Minibinder edits against a bacterial 8-oxo-dGTP diphosphatase

A phenylalanine in a loop of this bacterial 8-oxo-dGTP diphosphatase stood out in the binding site, touching four side chains of the starting design, a 63-residue minibinder with two helices. All structures and outcomes here were computed, and none was checked by experiment.

Target sequence: MRRKIRVVGAMIERDGKYLITQRPARASLPLLWEFPGGRVEPGETDEEALARELSEEMGIEVAVGPRVIHVEHAYESYDIDFCVYRCRHVDGVIQHQGVNDHRWVSPHELDDYEFPAADEKTIAKLLGL

Starting binder: QKELTKEEKKERRMNIFLSILLLIMNGKLDEFGIEQGIDPEEIEKAKEDFAEMIAENVIERYQ

The two are predicted to dock like this:
Amino acid sequence: MRRKIRVVGAMIERDGKYLITQRPARASLPLLWEFPGGRVEPGETDEEALARELSEEMGIEVAVGPRVIHVEHAYESYDIDFCVYRCRHVDGVIQHQGVNDHRWVSPHELDDYEFPAADEKTIAKLLGL
Amino acid sequence: QKELTKEEKKERRMNIFLSILLLIMNGKLDEFGIEQGIDPEEIEKAKEDFAEMIAENVIERYQ
């Protein structure tokens, strides 16, 4: 049996803004901002995993829409699978149960938050630079 | 003073979007590596490979 890590993320939209969440201080990559999500557990669909993660982390319900990102890769002893879904916030007041903080941000406001820099060397290579 | 061109603004937004996407997976790869006892250097390599794969996916979508 090959080991596999499956990760799902949500681009949750409300009123033209996207939800970003801050990683807990005690987690890896602490206090950095991300789209919410998590690992898919055995026996779950992607939608079930998103529902569970968002409920556990923030106590919210979303309507899961189309998949906008899908990346798979196989290594010798394990596989990775990553999907991102566009979602709409449906119910629940965000609680900080598994995140340090949250923000609803417009696309232009994303510059105001600390994210890990994209690997410019990798990006330049892919663009043929 | 300094103005960004339309193409420079597009590139900046792409880099921010990529950064947000990379963080979702990178944290889980760290956890997975610890759980499975995978050499940290192999996990760092996987993060680099993932960055390339995500960048390719995003570029294809926004061509």

That phenylalanine was target F35. Binder helix 1 lay across it and the neighbouring strands, while helix 2 met target V71, Y75 and L127. Each mutant was made from the current lead and compared with it. Edits always refer to binder residues.

In the computational screen, D49K was predicted to weaken binding greatly. Binder D49, in helix 2, had hydrogen-bonded to target Y75 and rested against it. Lysine is longer, oppositely charged and unable to accept a hydrogen bond, which may explain why the mutant could not be placed reliably on the target. It was dropped.

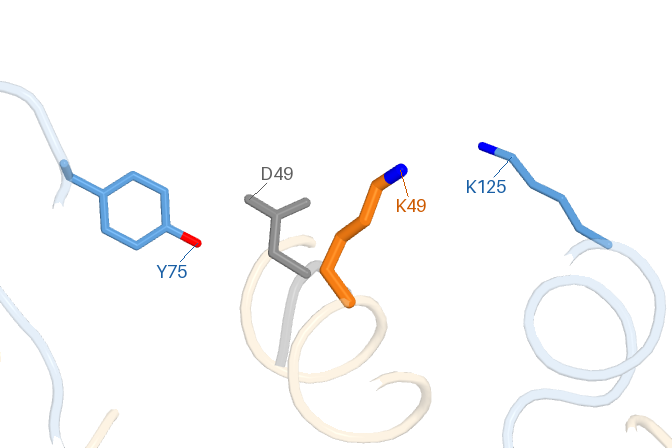
D49K overlaid on the earlier pose near target Y75 and K125, with the old side chain gray, the new one orange and target residues blue. The close-ups each come from a single predicted structure, whose polar contacts are dashed; the text goes by what most predictions agree on, which may be fewer bonds.

Note on L29D: predicted binding went down sharply. Binder L29, in helix 1, only grazed target I5 and I80, yet the aspartate version had no dependable pose. A charge beside two isoleucines probably cost far more than that light contact suggested. Leucine stayed.

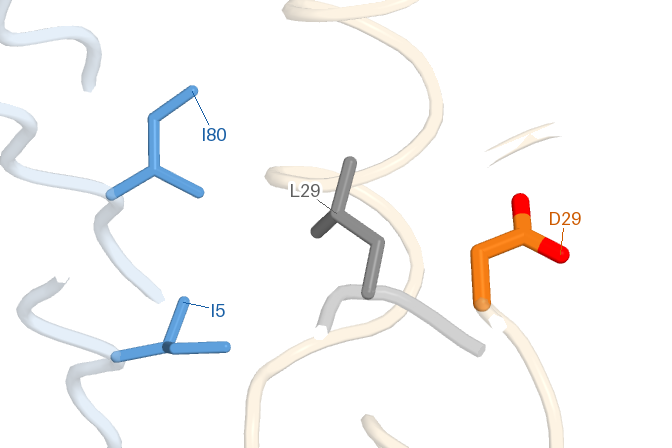
L29D overlaid on the earlier pose beside target I5 and I80.

The E56K variant was predicted to bind more strongly, and it became the current lead. Neither residue at this helix 2 position made steady contact with the target. Elsewhere, binder R12 gained target D111, and binder I20 gained target I20 and W33. The charge reversal may have suited the acidic target, but the contacts did not establish a cause.

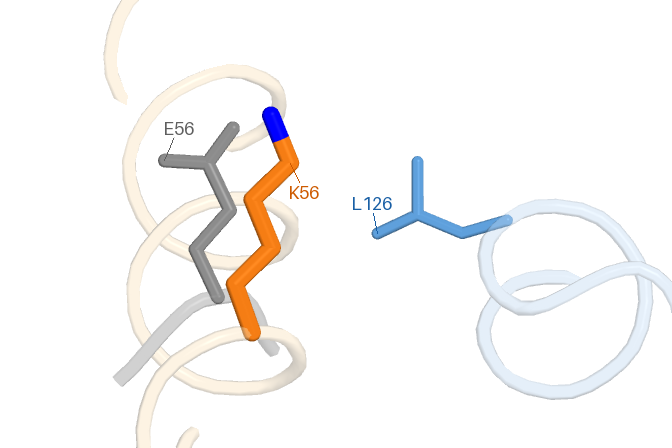
E56K with target L126.

The R12E/L23F variant showed much weaker modelled binding and was discarded. Both positions were in helix 1, where R12 had touched target D111 and L23 had nestled among target R23, L29, L32, W33 and E34. No credible pose remained. Charge repulsion from D111 and crowding by the new ring were both plausible, and this mutant could not separate them.

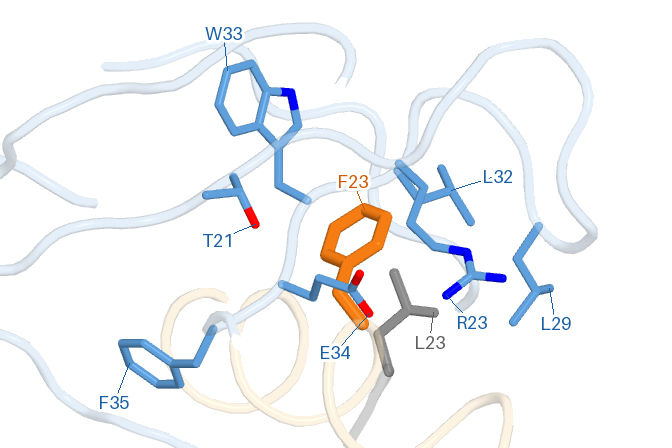
L23F overlaid on the earlier pose among target R23, L29, L32, W33 and E34.

For predicted binding, F17Y was very harmful. Binder F17, in helix 1, had sat against target M11 and F35. Tyrosine added only a hydroxyl, but the complex could no longer be modelled with confidence. That greasy spot presumably lacked either room or a hydrogen-bonding partner for it, and the edit was rejected.

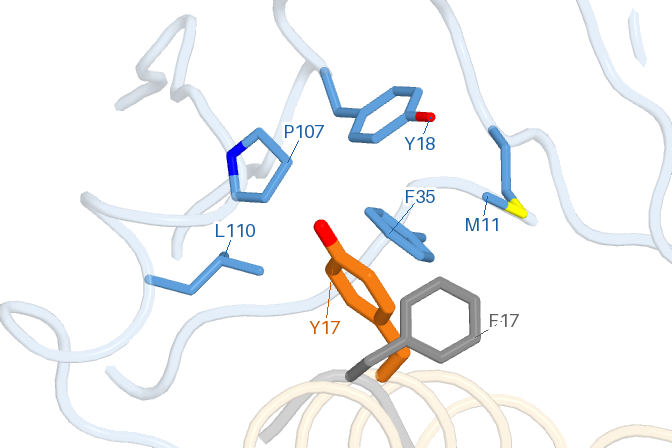
F17Y near target M11, F35 and L110.

The short version for L23M/A55G: likely much worse binding. Binder L23 had filled the niche around target L32 and W33, and A55 in helix 2 had touched target L127. The mutant's placement was too uncertain to give contacts. Methionine might have fitted poorly, or glycine might have loosened the helix. Neither was kept.

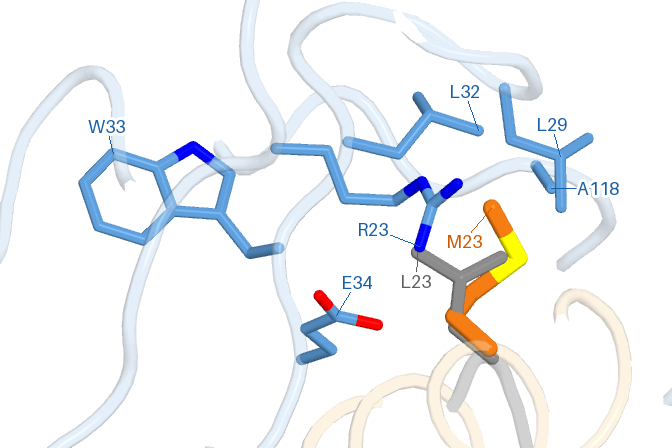
L23M overlaid on the earlier pose near target R23, L29, L32 and W33.

M25L was predicted to strengthen binding and was carried forward alongside E56K. In helix 1, methionine had reached target V7, I80 and F82, whereas leucine kept just V7 and F82. Binder L29 settled against target I5, and binder F50 traded target F82 for E72 and H73, while the recently gained D111 and W33 contacts of binder R12 and I20 lapsed. A less flexible side chain may have fitted these strands more neatly despite touching fewer residues.

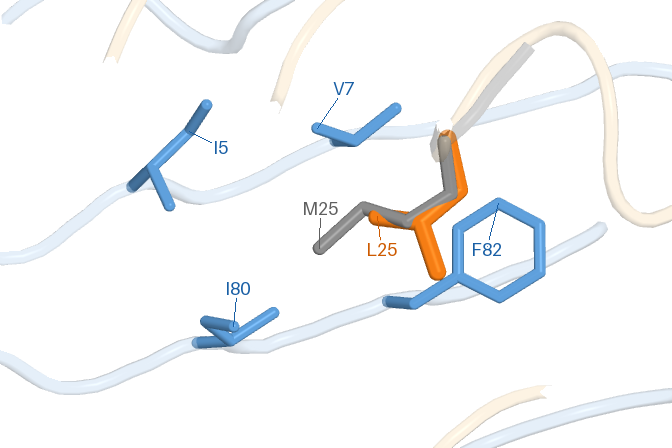
M25L against target V7, I80 and F82.

Note on A55I/I59L: computed binding went up, and both helix 2 edits joined the current lead. By then A55 had no steady target contact, but isoleucine reached target I123 and L126. Position 59 went from resting on target L127 to merely brushing it. Binder R12 and I20 regained target D111 and W33, and binder N57 lost target I69. Better hydrophobic coverage of the target helix was a reasonable explanation, though neither edit was tested alone.

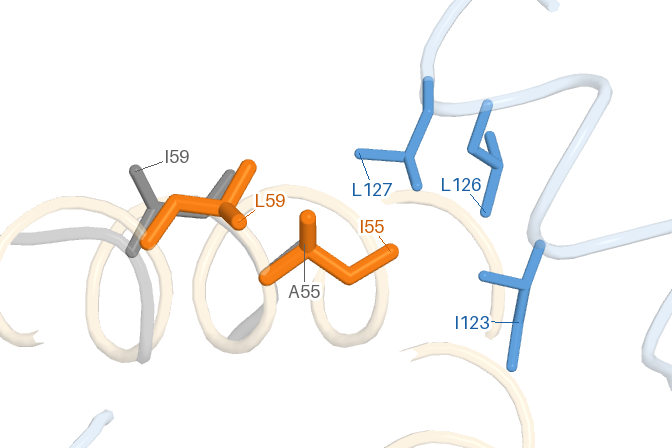
A55I/I59L beside target I123, L126 and L127.

The G27M variant was expected to bind far less strongly and was set aside. Glycine in helix 1 had skimmed target R23, S28 and L29, and methionine pressed directly on R23 and L29. Among other shifts, binder R12, R13 and I20 lost target D111, L110 and I20, respectively. The added bulk may have nudged the helix out of its seat, so extra local contact was no guarantee of a gain.

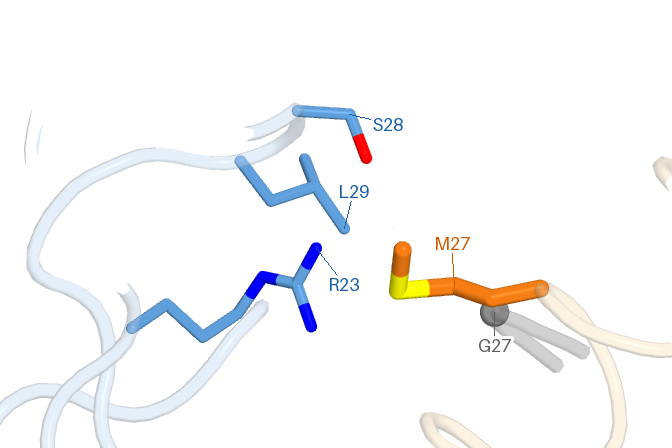
G27M next to target R23, S28 and L29.

The F17L variant showed reduced binding in the model. Leucine kept target F35 but lost M11, and binder L18 and I20 let go of target I123 and W33. Together with F17Y, this suggested a pocket that suited a full, nonpolar ring, so phenylalanine stayed.

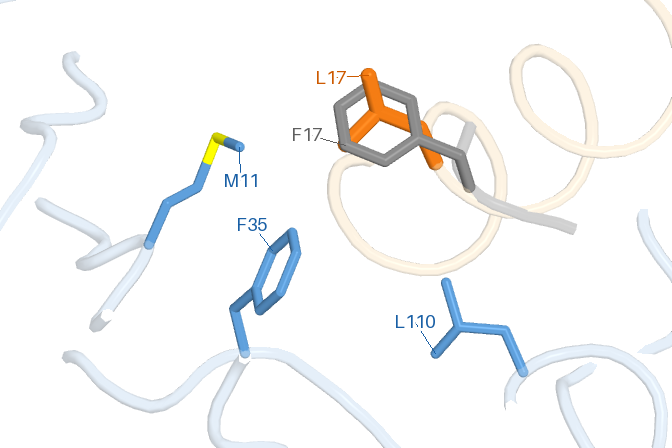
F17L with target M11, F35 and L110.

For computed binding, L29I was very damaging. Binder L29 had by now bridged target I5 and I80, while isoleucine held only I80, and binder R12 and I20 lost target D111 and W33. Since both aspartate and isoleucine fared badly, shape probably mattered as well as hydrophobicity, although these contact changes seemed modest for so large a drop. The current lead stood.

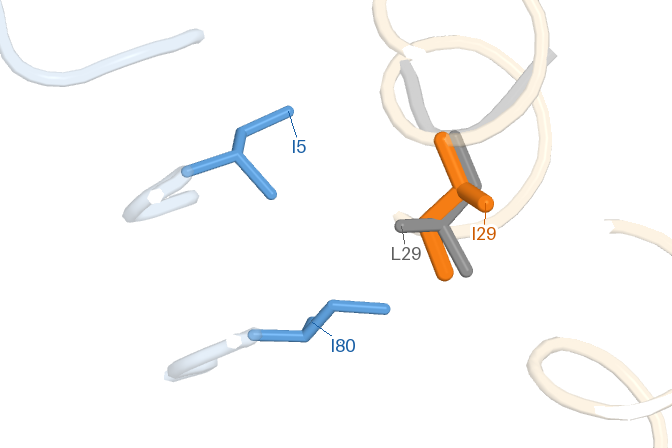
L29I beside target I5 and I80.

The short version for R12K: likely no real change in binding. Arginine had touched target D111 and formed a salt bridge with target E120, and lysine retained only the D111 contact. That salt bridge therefore looked dispensable, at least with a positive charge still present. The edit was not adopted.

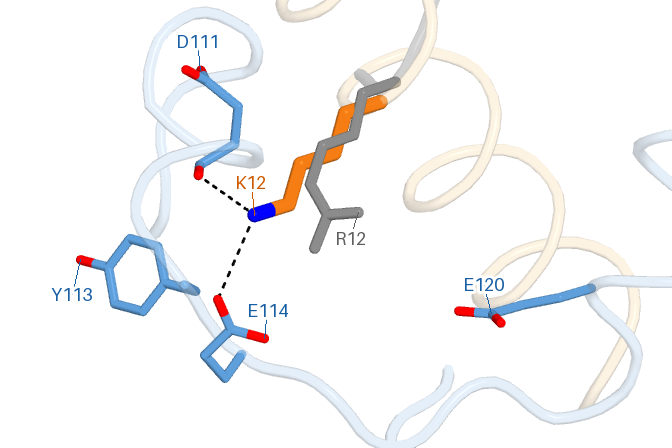
R12K near target D111 and E120.

In the screen, E42R was predicted to weaken binding severely. Binder E42, in helix 2, had made only glancing contact with target Y78, which did not explain why the mutant lacked a trustworthy pose. Repulsion from nearby target R2 and R3 was one possibility. Glutamate stayed.

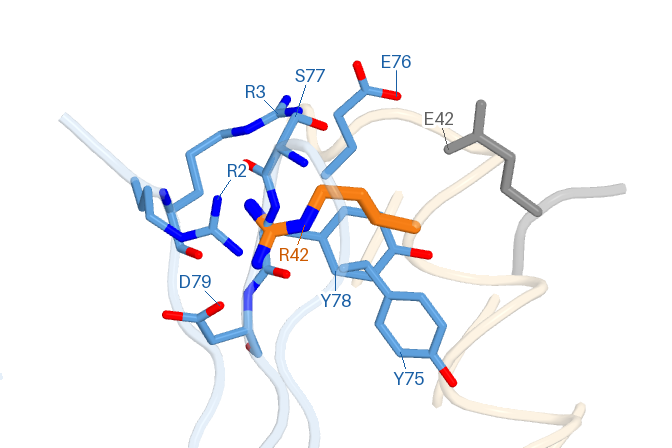
E42R overlaid on the earlier pose near target R2, R3 and Y78.

Note on L18W/I38M: predicted binding fell steeply. Binder L18 in helix 1 had leaned on target I123, and I38 in the connecting loop on target R3 and Y78. No convincing complex emerged. Tryptophan could have been too bulky, or methionine too flexible to anchor the loop, but the blame could not be assigned. Both were dropped.

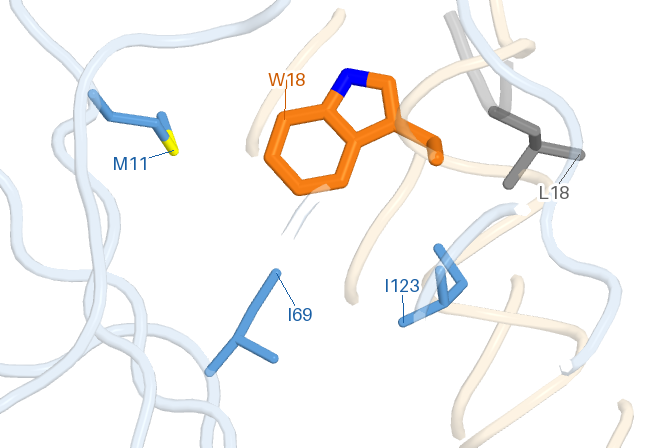
L18W near target M11, I69 and I123.

The L23Y variant was predicted to bind much less strongly and was rejected. Leucine's contacts with target R23, L29, L32, W33 and E34 gave way to an uncertain pose. Unlike the earlier changes at this position, this one came alone. It suggested a niche sized for leucine, consistent with the two double mutants.

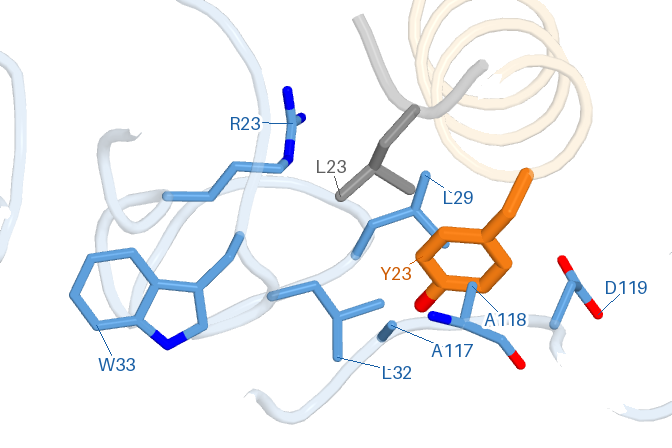
L23Y overlaid on the earlier pose among target R23, L29, L32 and W33.

The I20V variant showed reduced predicted binding and was not kept. At this helix 1 position, valine still touched target W33, E34 and F35, and a backbone hydrogen bond to F35 appeared. However, it no longer reached target I20, and binder R12 lost target D111. The missing carbon had probably helped fill the site.

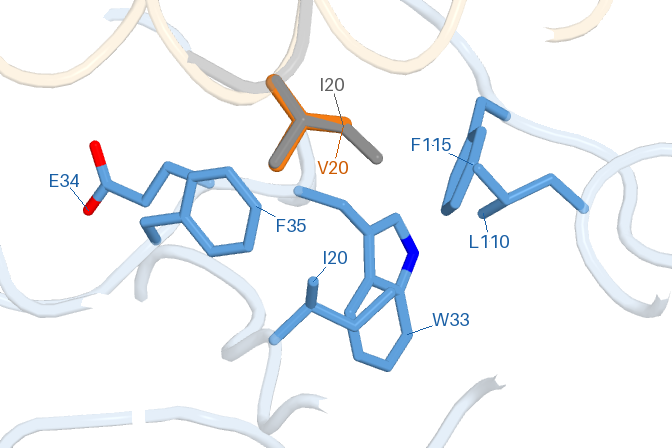
I20V with target I20, W33, E34 and F35.

The best design overall was M25L/A55I/E56K/I59L, which had a confidently modelled interface and was predicted to bind far better than the start.

Final binder: QKELTKEEKKERRMNIFLSILLLILNGKLDEFGIEQGIDPEEIEKAKEDFAEMIIKNVLERYQ

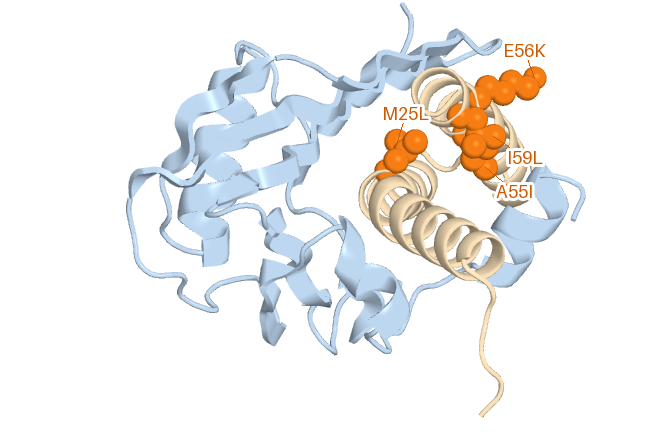
The final complex, with the target pale blue, the binder pale orange and side chains that differ from the start as orange spheres.

The predictions favored a closely fitted hydrophobic face on binder helix 1: phenylalanine at 17 against target M11 and F35, isoleucine at 20 reaching target I20, and leucines at 23 by target L32 and W33, at 25 on target V7 and F82, and at 29 on target I5 and I80. On helix 2 they favored aspartate at 49 for target Y75, glutamate at 42, lysine at 56, and the pairing of I55 and L59 along the target helix bearing I123 and L127. Arginine and lysine served about equally at 12, beside target D111. They disfavored bulk at 23 or 27, polar groups at 17 or 29, positive charge at 42 or 49, and even conservative hydrophobic swaps at 17, 20 and 29.